The binder covers a patch of spore-associated protein A, from Streptomycetaceae, where strands bearing two tyrosines, a lysine, an asparagine and a leucine meet loops bearing aliphatic side chains and two aspartates.

Target sequence: MNGTYNGSCGAGYSEIDSLDISGYGRTFLTWNKSNGYNCVVTQKYGANDGPVALYYMTAWIQRTADGFEEEDKNLYRHYAGPVYANGRATCINWGGYVDDAPTGAYQFRSHCG

Starting binder: NFSSDDLELLIEFARRKLKKFAKGGDERAAEILRKMIDGKKLTDEDMEYLEKIRDKPGGDALLTLAKSYRKALEALEQ

A model of the two together, with the target as the first chain:
């Protein structure tokens, strides 16, 4: 498995899942059991995360129960996010993109509370 | 007083994107990318076009680049 969660969601958040973005990066889903929040961070890895360079990157999370969402998209050197949503009593949609991957990596109606 | 490193990184991103848009045949986007690579100012018409194509593949990345480029170029002129 390539790419290791970098801790950007902060204290109390632990990785519970991740998705490979066509070998360009990995998007990570984390969970904080103290407050019930999920958090997403999308990171480059390997050769893509070597030299100083900007990539268009996104991190996204959405609750299916009420449609609340948060997205971070910009030109970043290393990672996009963190983005947060309370994941208790709901499924979530989540994922991210790293340029120039042919597609992002996303999971829908997952980790239902 | 302002760092040129961000502008250089933005221009390098523009170079990588030009190769992709030249293959896709969008000459207006390629022209805008060439302007950025050459250090030229972008017009309001350039930005309006990028807004029109933002939902096409690679379009939001290009719009994001152009916004950052304009800010970086303006900062250098201060």
């Amino acid at each position: 498995m390539n790419g290791t969660y970098n801790g950007s969601c902060g204290a109390g958040y632990s990785e519970i899942d991740s998705l490979d973005i066509s070998g360009y990066g990995r998007t990570f889903l984390t969970w904080n059991k103290s407050n019930g929040y999920n958090c997403v961070v999308t990171q480059k890895y390997g050769a893509n995360d070597g030299p100083v360079a900007l990539y268009y990157m996104t991190a996204w999370i959405q609750r299916t129960a009420d449609g609340f969402e948060e997205e971070d998209k910009n030109l970043y050197r290393h990672y996009a996010g963190p983005v947060y949503a309370n994941g208790r009593a709901t499924c979530i949609n989540w994922g991210g993109y790293v340029d120039d991957a042919p597609t992002g990596a996303y999971q829908f109606r997952s980790h239902c509370g | 007083n302002f760092s040129s490193d961000d502008l250089e990184l933005l221009i390098e991103f523009a170079r990588r994107k030009l190769k992709k848009f030249a293959k896709g045949g969008d000459e207006r986007a390629a022209e805008i990318l060439r302007k950025m690579i050459d250090g030229k100012k972008l017009t309001d018409e350039d930005m309006e076009y990028l807004e029109k194509i933002r939902d096409k593949p690679g379009g939001d990345a290009l719009l994001t680049l152009a916004k950052s480029y304009r800010k970086a170029l303006e900062a250098l002129e201060q």

The binder, a 78-residue minibinder, faces this patch with its first and fourth helices. However plausible they seem, all structures and binding effects here are computed, not measured. Each mutant is compared with the parent sequence, the best design up to that point, and mutated positions always belong to the binder.

In the computational model, do L to V at position 9 and K to Y at position 17 tighten or loosen the complex?

Result: They loosen it greatly. In the parent sequence, L9 rests on the target's V52 and L54, while K17 forms salt bridges with its D99 and D100. Valine is shorter and tyrosine uncharged, so either could explain why the mutant has no reliable pose.

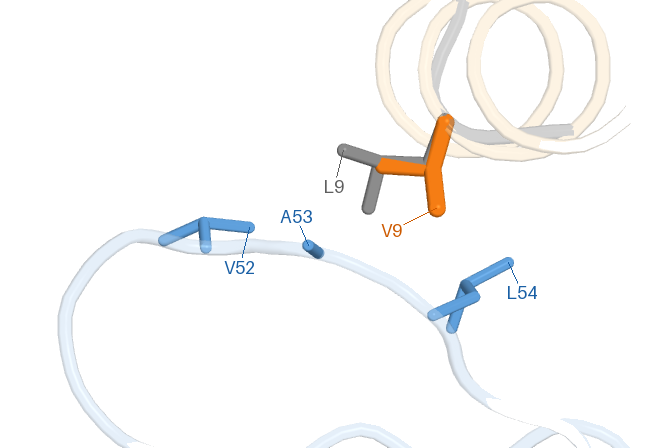
L to V at position 9, overlaid on the parent's pose near target V52, A53 and L54, with the old side chain gray, the new one orange and target residues blue. Dashes in these pictures mark polar contacts in a single prediction; the text follows the consensus of the predictions, so the two can differ.

Do L to G at position 10 and S to V at position 68 make a better or a worse binder?

Result: A much worse one, by prediction. L10 lies against the target's L54, and S68 grazes its N74. Glycine removes a hydrophobic contact and tends to destabilize helices, but valine may also contribute to the uncertain placement.

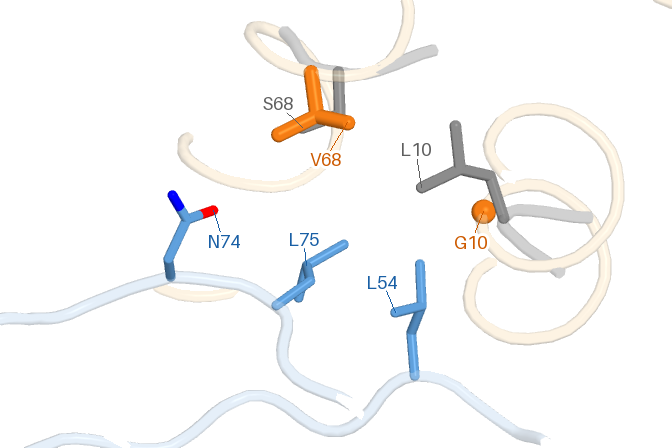
L to G at position 10 and S to V at position 68, with target L54, N74 and L75.

Would you expect N to S at position 1 to help the binder engage the target?

Result: No, it should hinder engagement. Neither residue makes lasting contact with the target, so the contacts do not explain this.

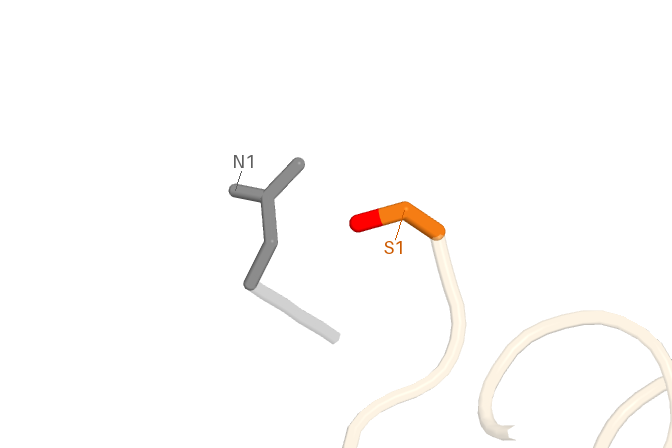
N to S at position 1, with the old binder overlaid on the new pose and no target residue close enough to draw.

Do D to V at position 60 and A to Q at position 61 hurt binding?

Result: Yes, predicted binding suffers badly. D60 hydrogen-bonds to the target's Y56 and pairs with its K73, while A61 sits against Y56. Valine can form neither polar bond and glutamine may crowd the ring, though no dependable pose remains to check.

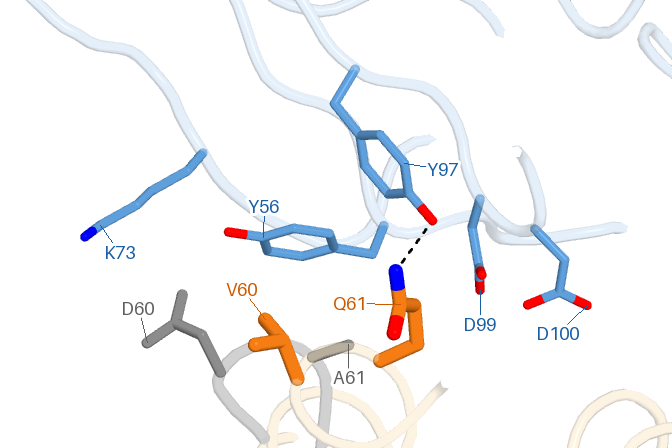
D to V at position 60 and A to Q at position 61, with target Y56, K73, Y97, D99 and D100.

Plainly put, do F to Y at position 13 and D to M at position 60 help or harm binding?

Result: They help in the model, and both enter the parent sequence. Y13 keeps phenylalanine's contacts with the target's Y55, L75 and D99, reaches its L54, and adds a hydrogen bond to D99. M60 gives up aspartate's polar bonds and Y56 contact but still lies along the target's K73. The binder's T64 also loses touch with target L75. This mutant alone cannot divide the credit.

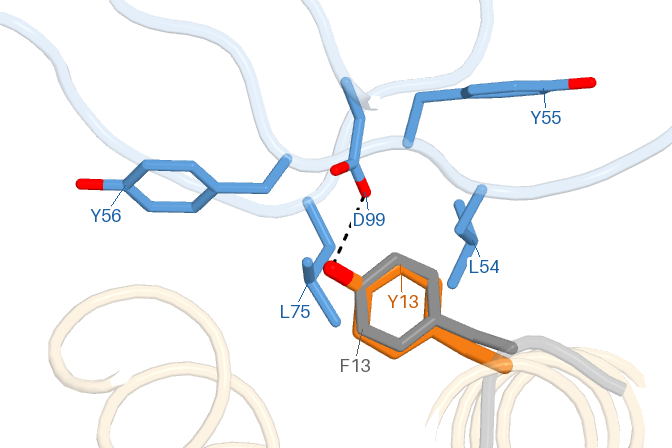
F to Y at position 13, with target L54, Y55, Y56, L75 and D99.

Do K to F at position 17 and R to E at position 54 tighten or loosen the modelled complex?

Result: They loosen it sharply, leaving no trustworthy pose. The binder's R54 lies near the target's like-charged K73, so glutamate looks attractive on paper. Phenylalanine, however, cannot keep K17's salt bridges to target D99 and D100, which may outweigh any benefit.

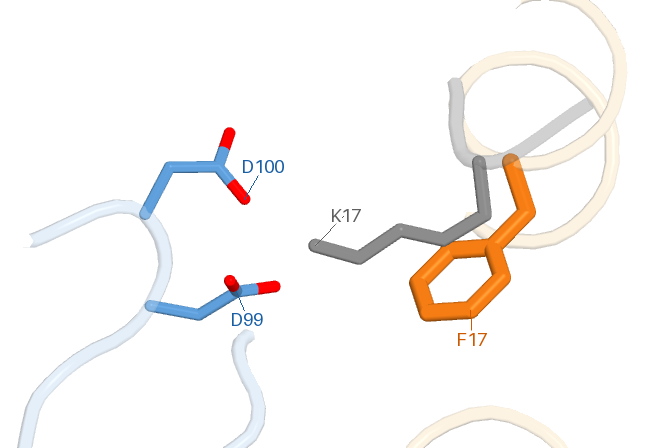
K to F at position 17, with target D99 and D100.

Is the binder better or worse with R to I at position 16?

Result: It is predicted to be far worse. R16 hydrogen-bonds to the backbone of the target's L54, whereas isoleucine only brushes its Y55. Other contacts shift: the binder's Y13 gains a bond to the target's Y56 backbone but stops packing against D99, and M60 moves from target K73 to Y56. Arginine probably helps hold the helix in register.

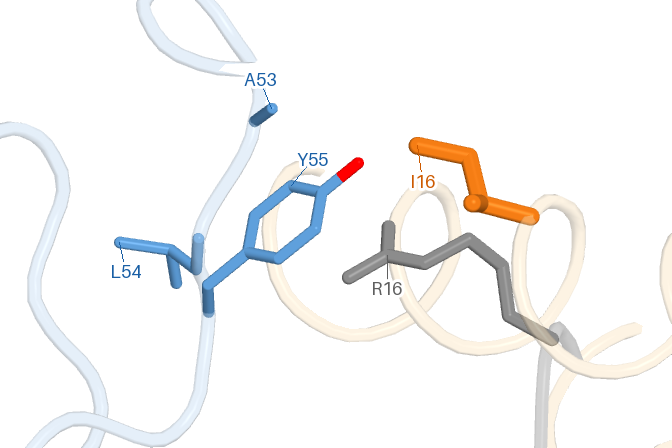
R to I at position 16, with target A53, L54 and Y55.

Should R to Y at position 54 help the binder engage the target?

Result: No, engagement is expected to weaken. Tyrosine replaces the charge repulsion with a hydrogen bond to the target's K73, and the binder's K20 gains packing against target D100. Yet M60 loses its hold on K73, which may cost more than the new bond repays.

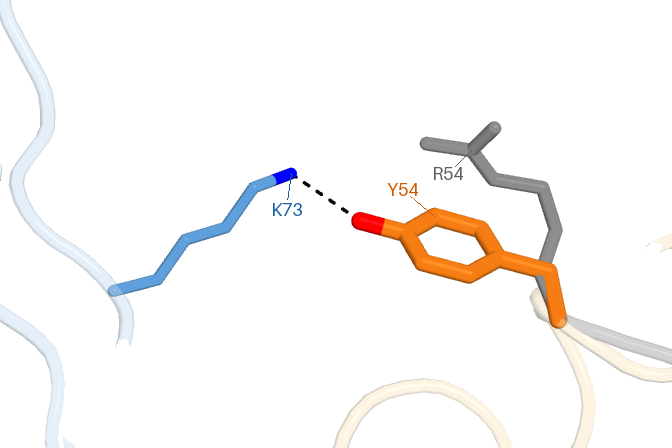
R to Y at position 54, with target K73.

Is binding hurt by Y to R at position 13 and L to Y at position 65?

Result: Yes, severely in the model, which cannot place this mutant with confidence. Both original residues touch the target's L75. Arginine could pair with target D99 but lacks the ring that fits there, and tyrosine may be too bulky at position 65.

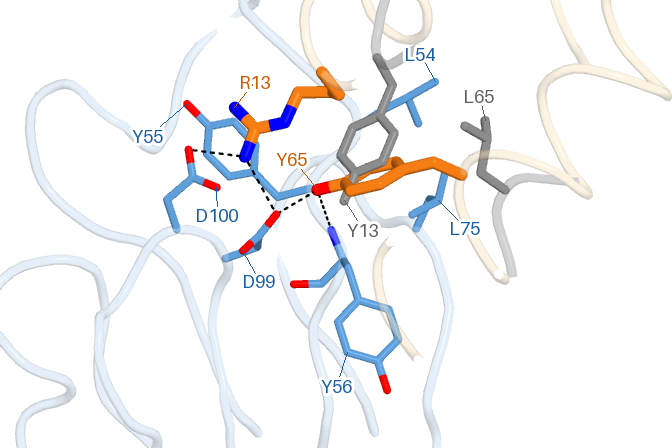
Y to R at position 13 and L to Y at position 65, with target L54, Y55, Y56, L75, D99 and D100.

Do E to W at position 12 and S to Q at position 68 help or harm?

Result: They do great harm to predicted binding, and the pose becomes uncertain. E12 has no stable target contact and S68 only skims the target's N74. Both replacements are larger, but the contacts offer no clear explanation.

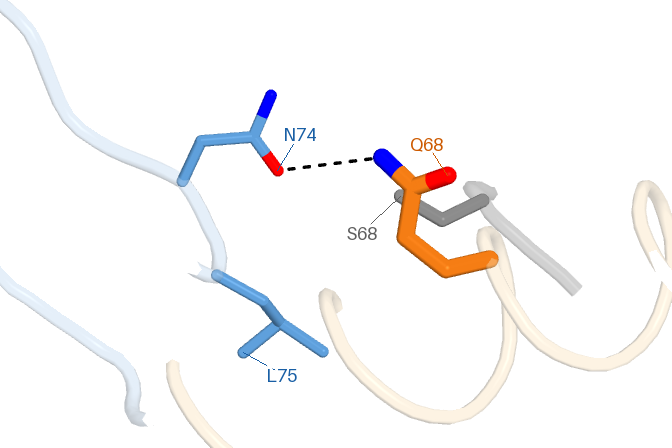
S to Q at position 68, with target N74 and L75.

In the model, does R to N at position 16 tighten or loosen the complex?

Result: It loosens it drastically, and no convincing pose emerges. Asparagine can donate hydrogen bonds but is probably too short to reach the target's L54 backbone. Polarity alone does not seem to replace arginine.

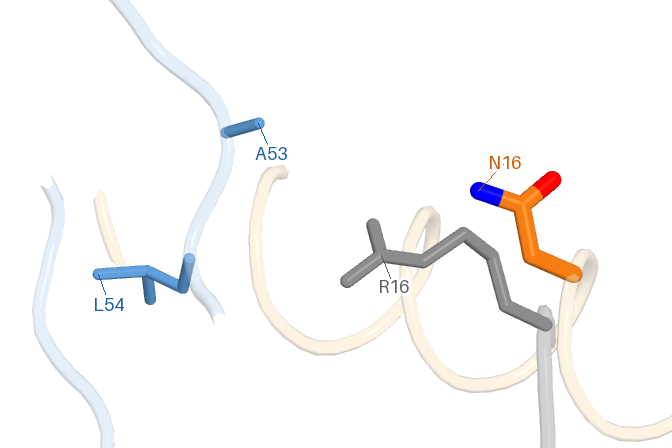
R to N at position 16, with target A53 and L54.

Does Y to F at position 13 give a better or a worse binder?

Result: A far worse one in the prediction, with no settled pose. This reversal removes only the hydroxyl that bonds to the target's D99, and shows that M60 does not deliver the earlier gain by itself. Phenylalanine serves in the starting binder alongside D60, so the hydroxyl may matter especially once that aspartate's polar bonds are gone.

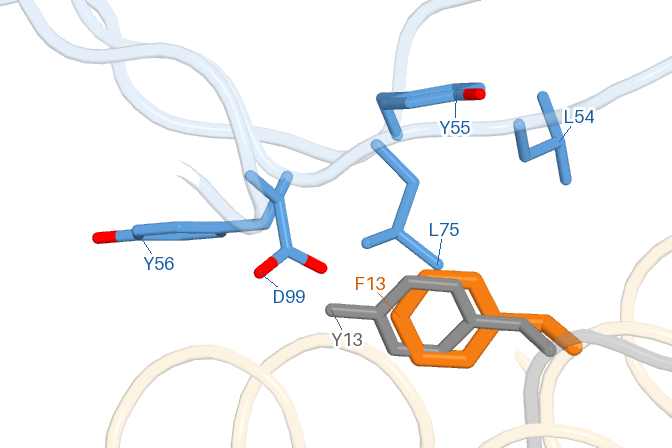
Y to F at position 13, with target L54, Y55, Y56, L75 and D99.

Would you expect K to F at position 17 and A to M at position 61 to aid engagement?

Result: No, they should hinder it greatly, and the binder's placement is unresolved. Position 17 again loses its charge beside the target's aspartates, while methionine may not fit where alanine meets target Y56. The two effects cannot be separated.

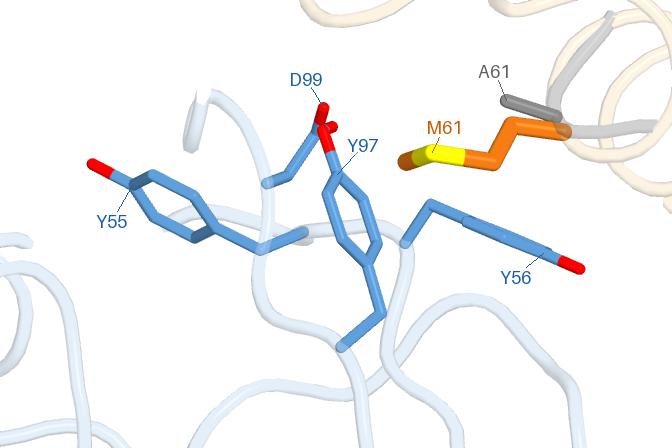
A to M at position 61, overlaid on the parent's pose near target Y55, Y56, Y97 and D99.

Do L to I at position 9 and K to F at position 17 hurt binding?

Result: Yes, heavily, according to the model, which finds no firm pose. Isoleucine keeps a hydrophobic side chain for the target's V52 and L54, so suspicion falls on the lost salt bridges. Still, position 17 is never changed alone.

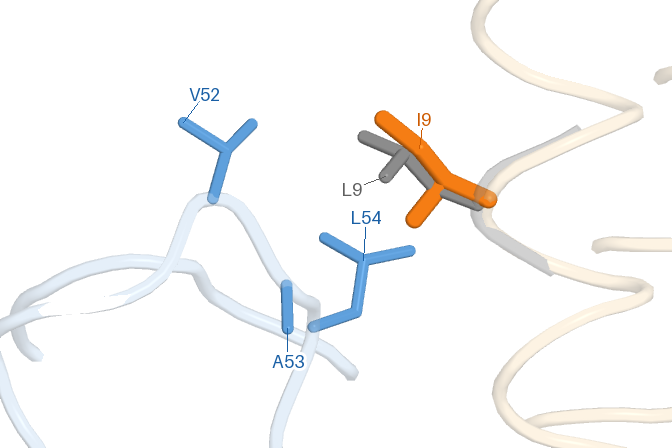
L to I at position 9, overlaid on the parent's pose near target V52, A53 and L54.

Simply put, does M to L at position 60 help or harm?

Result: It harms predicted binding. Methionine lies against the target's K73, whereas leucine makes only a glancing contact with its Y56. A longer, unbranched chain probably follows the lysine's hydrocarbon stem better.

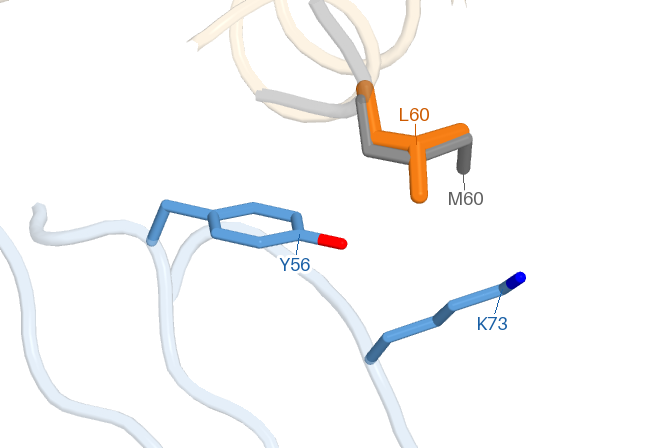
M to L at position 60, with target Y56 and K73.

Does T to I at position 64 tighten or loosen the computed complex?

Result: It tightens it, and the mutation joins the parent sequence. Isoleucine keeps threonine's contacts with the target's Y56 and N74 and adds K73, while the binder's M60 now reaches Y56 too. Trading a hydroxyl for more hydrocarbon seems to fill out the packing between the target's ring and lysine stem.

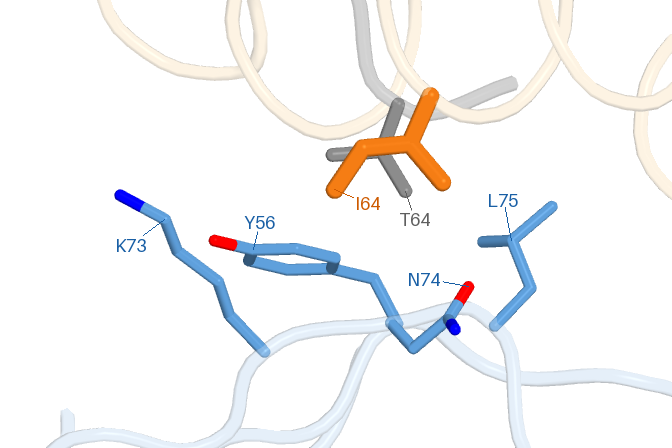
T to I at position 64, with target Y56, K73, N74 and L75.

Do Y to I at position 13 and R to K at position 16 leave the binder better or worse?

Result: Much worse by prediction, with no credible pose. Isoleucine lacks both the ring and the hydroxyl that meet the target's D99. Lysine keeps the charge but may miss the target's L54 backbone, though this pair cannot show whether it would serve alone.

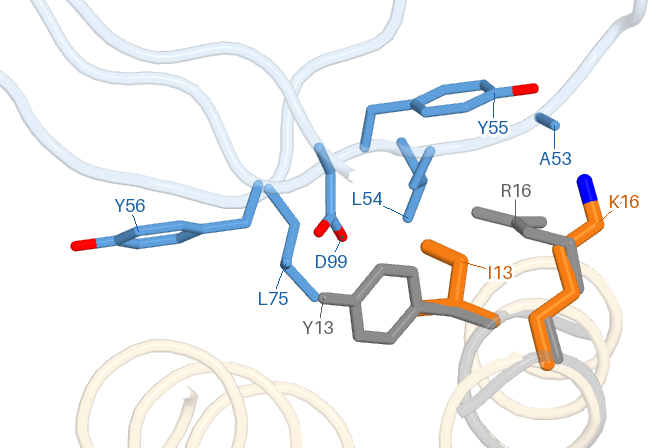
Y to I at position 13 and R to K at position 16, overlaid on the parent's pose near target A53, L54, Y55, Y56, L75 and D99.

Should R to Q at position 16 and A to N at position 61 help the binder engage?

Result: No, they are expected to impede it severely, and the pose is in doubt. Glutamine has less reach toward the target's L54 backbone, and asparagine puts a larger, polar group against its Y56. Either could be responsible.

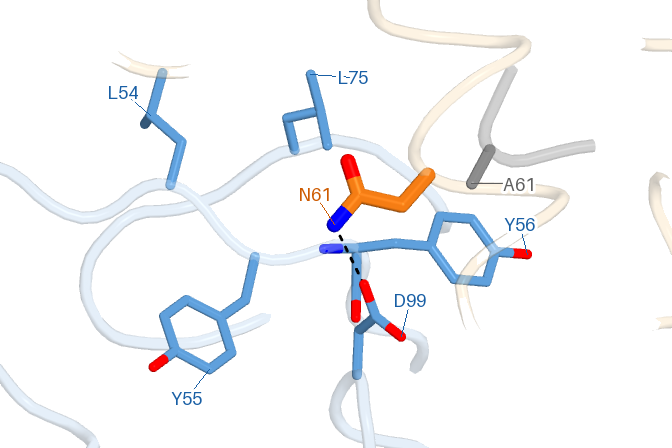
A to N at position 61, with target L54, Y55, Y56, L75 and D99.

The best design overall carries F to Y at position 13, D to M at position 60 and T to I at position 64. It is predicted to bind far better than the starting binder, with a confidently modelled interface.

Final binder: NFSSDDLELLIEYARRKLKKFAKGGDERAAEILRKMIDGKKLTDEDMEYLEKIRDKPGGMALLILAKSYRKALEALEQ

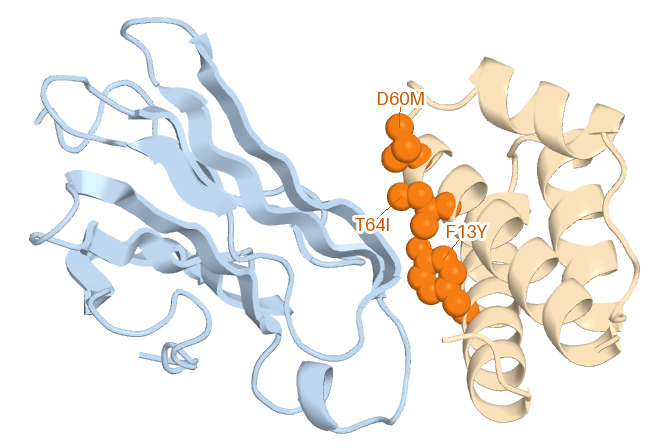
The whole final complex, with the target pale blue, the binder pale orange and the side chains that differ from the start as orange spheres.

What does this target want from a binder? On the first helix, the predictions favor tyrosine at position 13, packed among the target's L54, Y55 and L75 and hydrogen-bonded to D99, and arginine at 16 to reach the L54 backbone. On the fourth helix, they favor methionine at 60 and isoleucine at 64, covering the target's Y56 and K73.

Less certainly, since these positions change only in pairs, they favor lysine at 17 for the target's D99 and D100, leucines at 9 and 10 for its L54, leucine at 65 for its L75, and a small alanine at 61 against its Y56. They argue against shortening the side chain at 16, dropping the hydroxyl at 13, putting aromatics at 17, or adding bulk at 61 or 68. Nor do they reward relieving the charge repulsion at binder position 54 when neighboring packing is lost in exchange.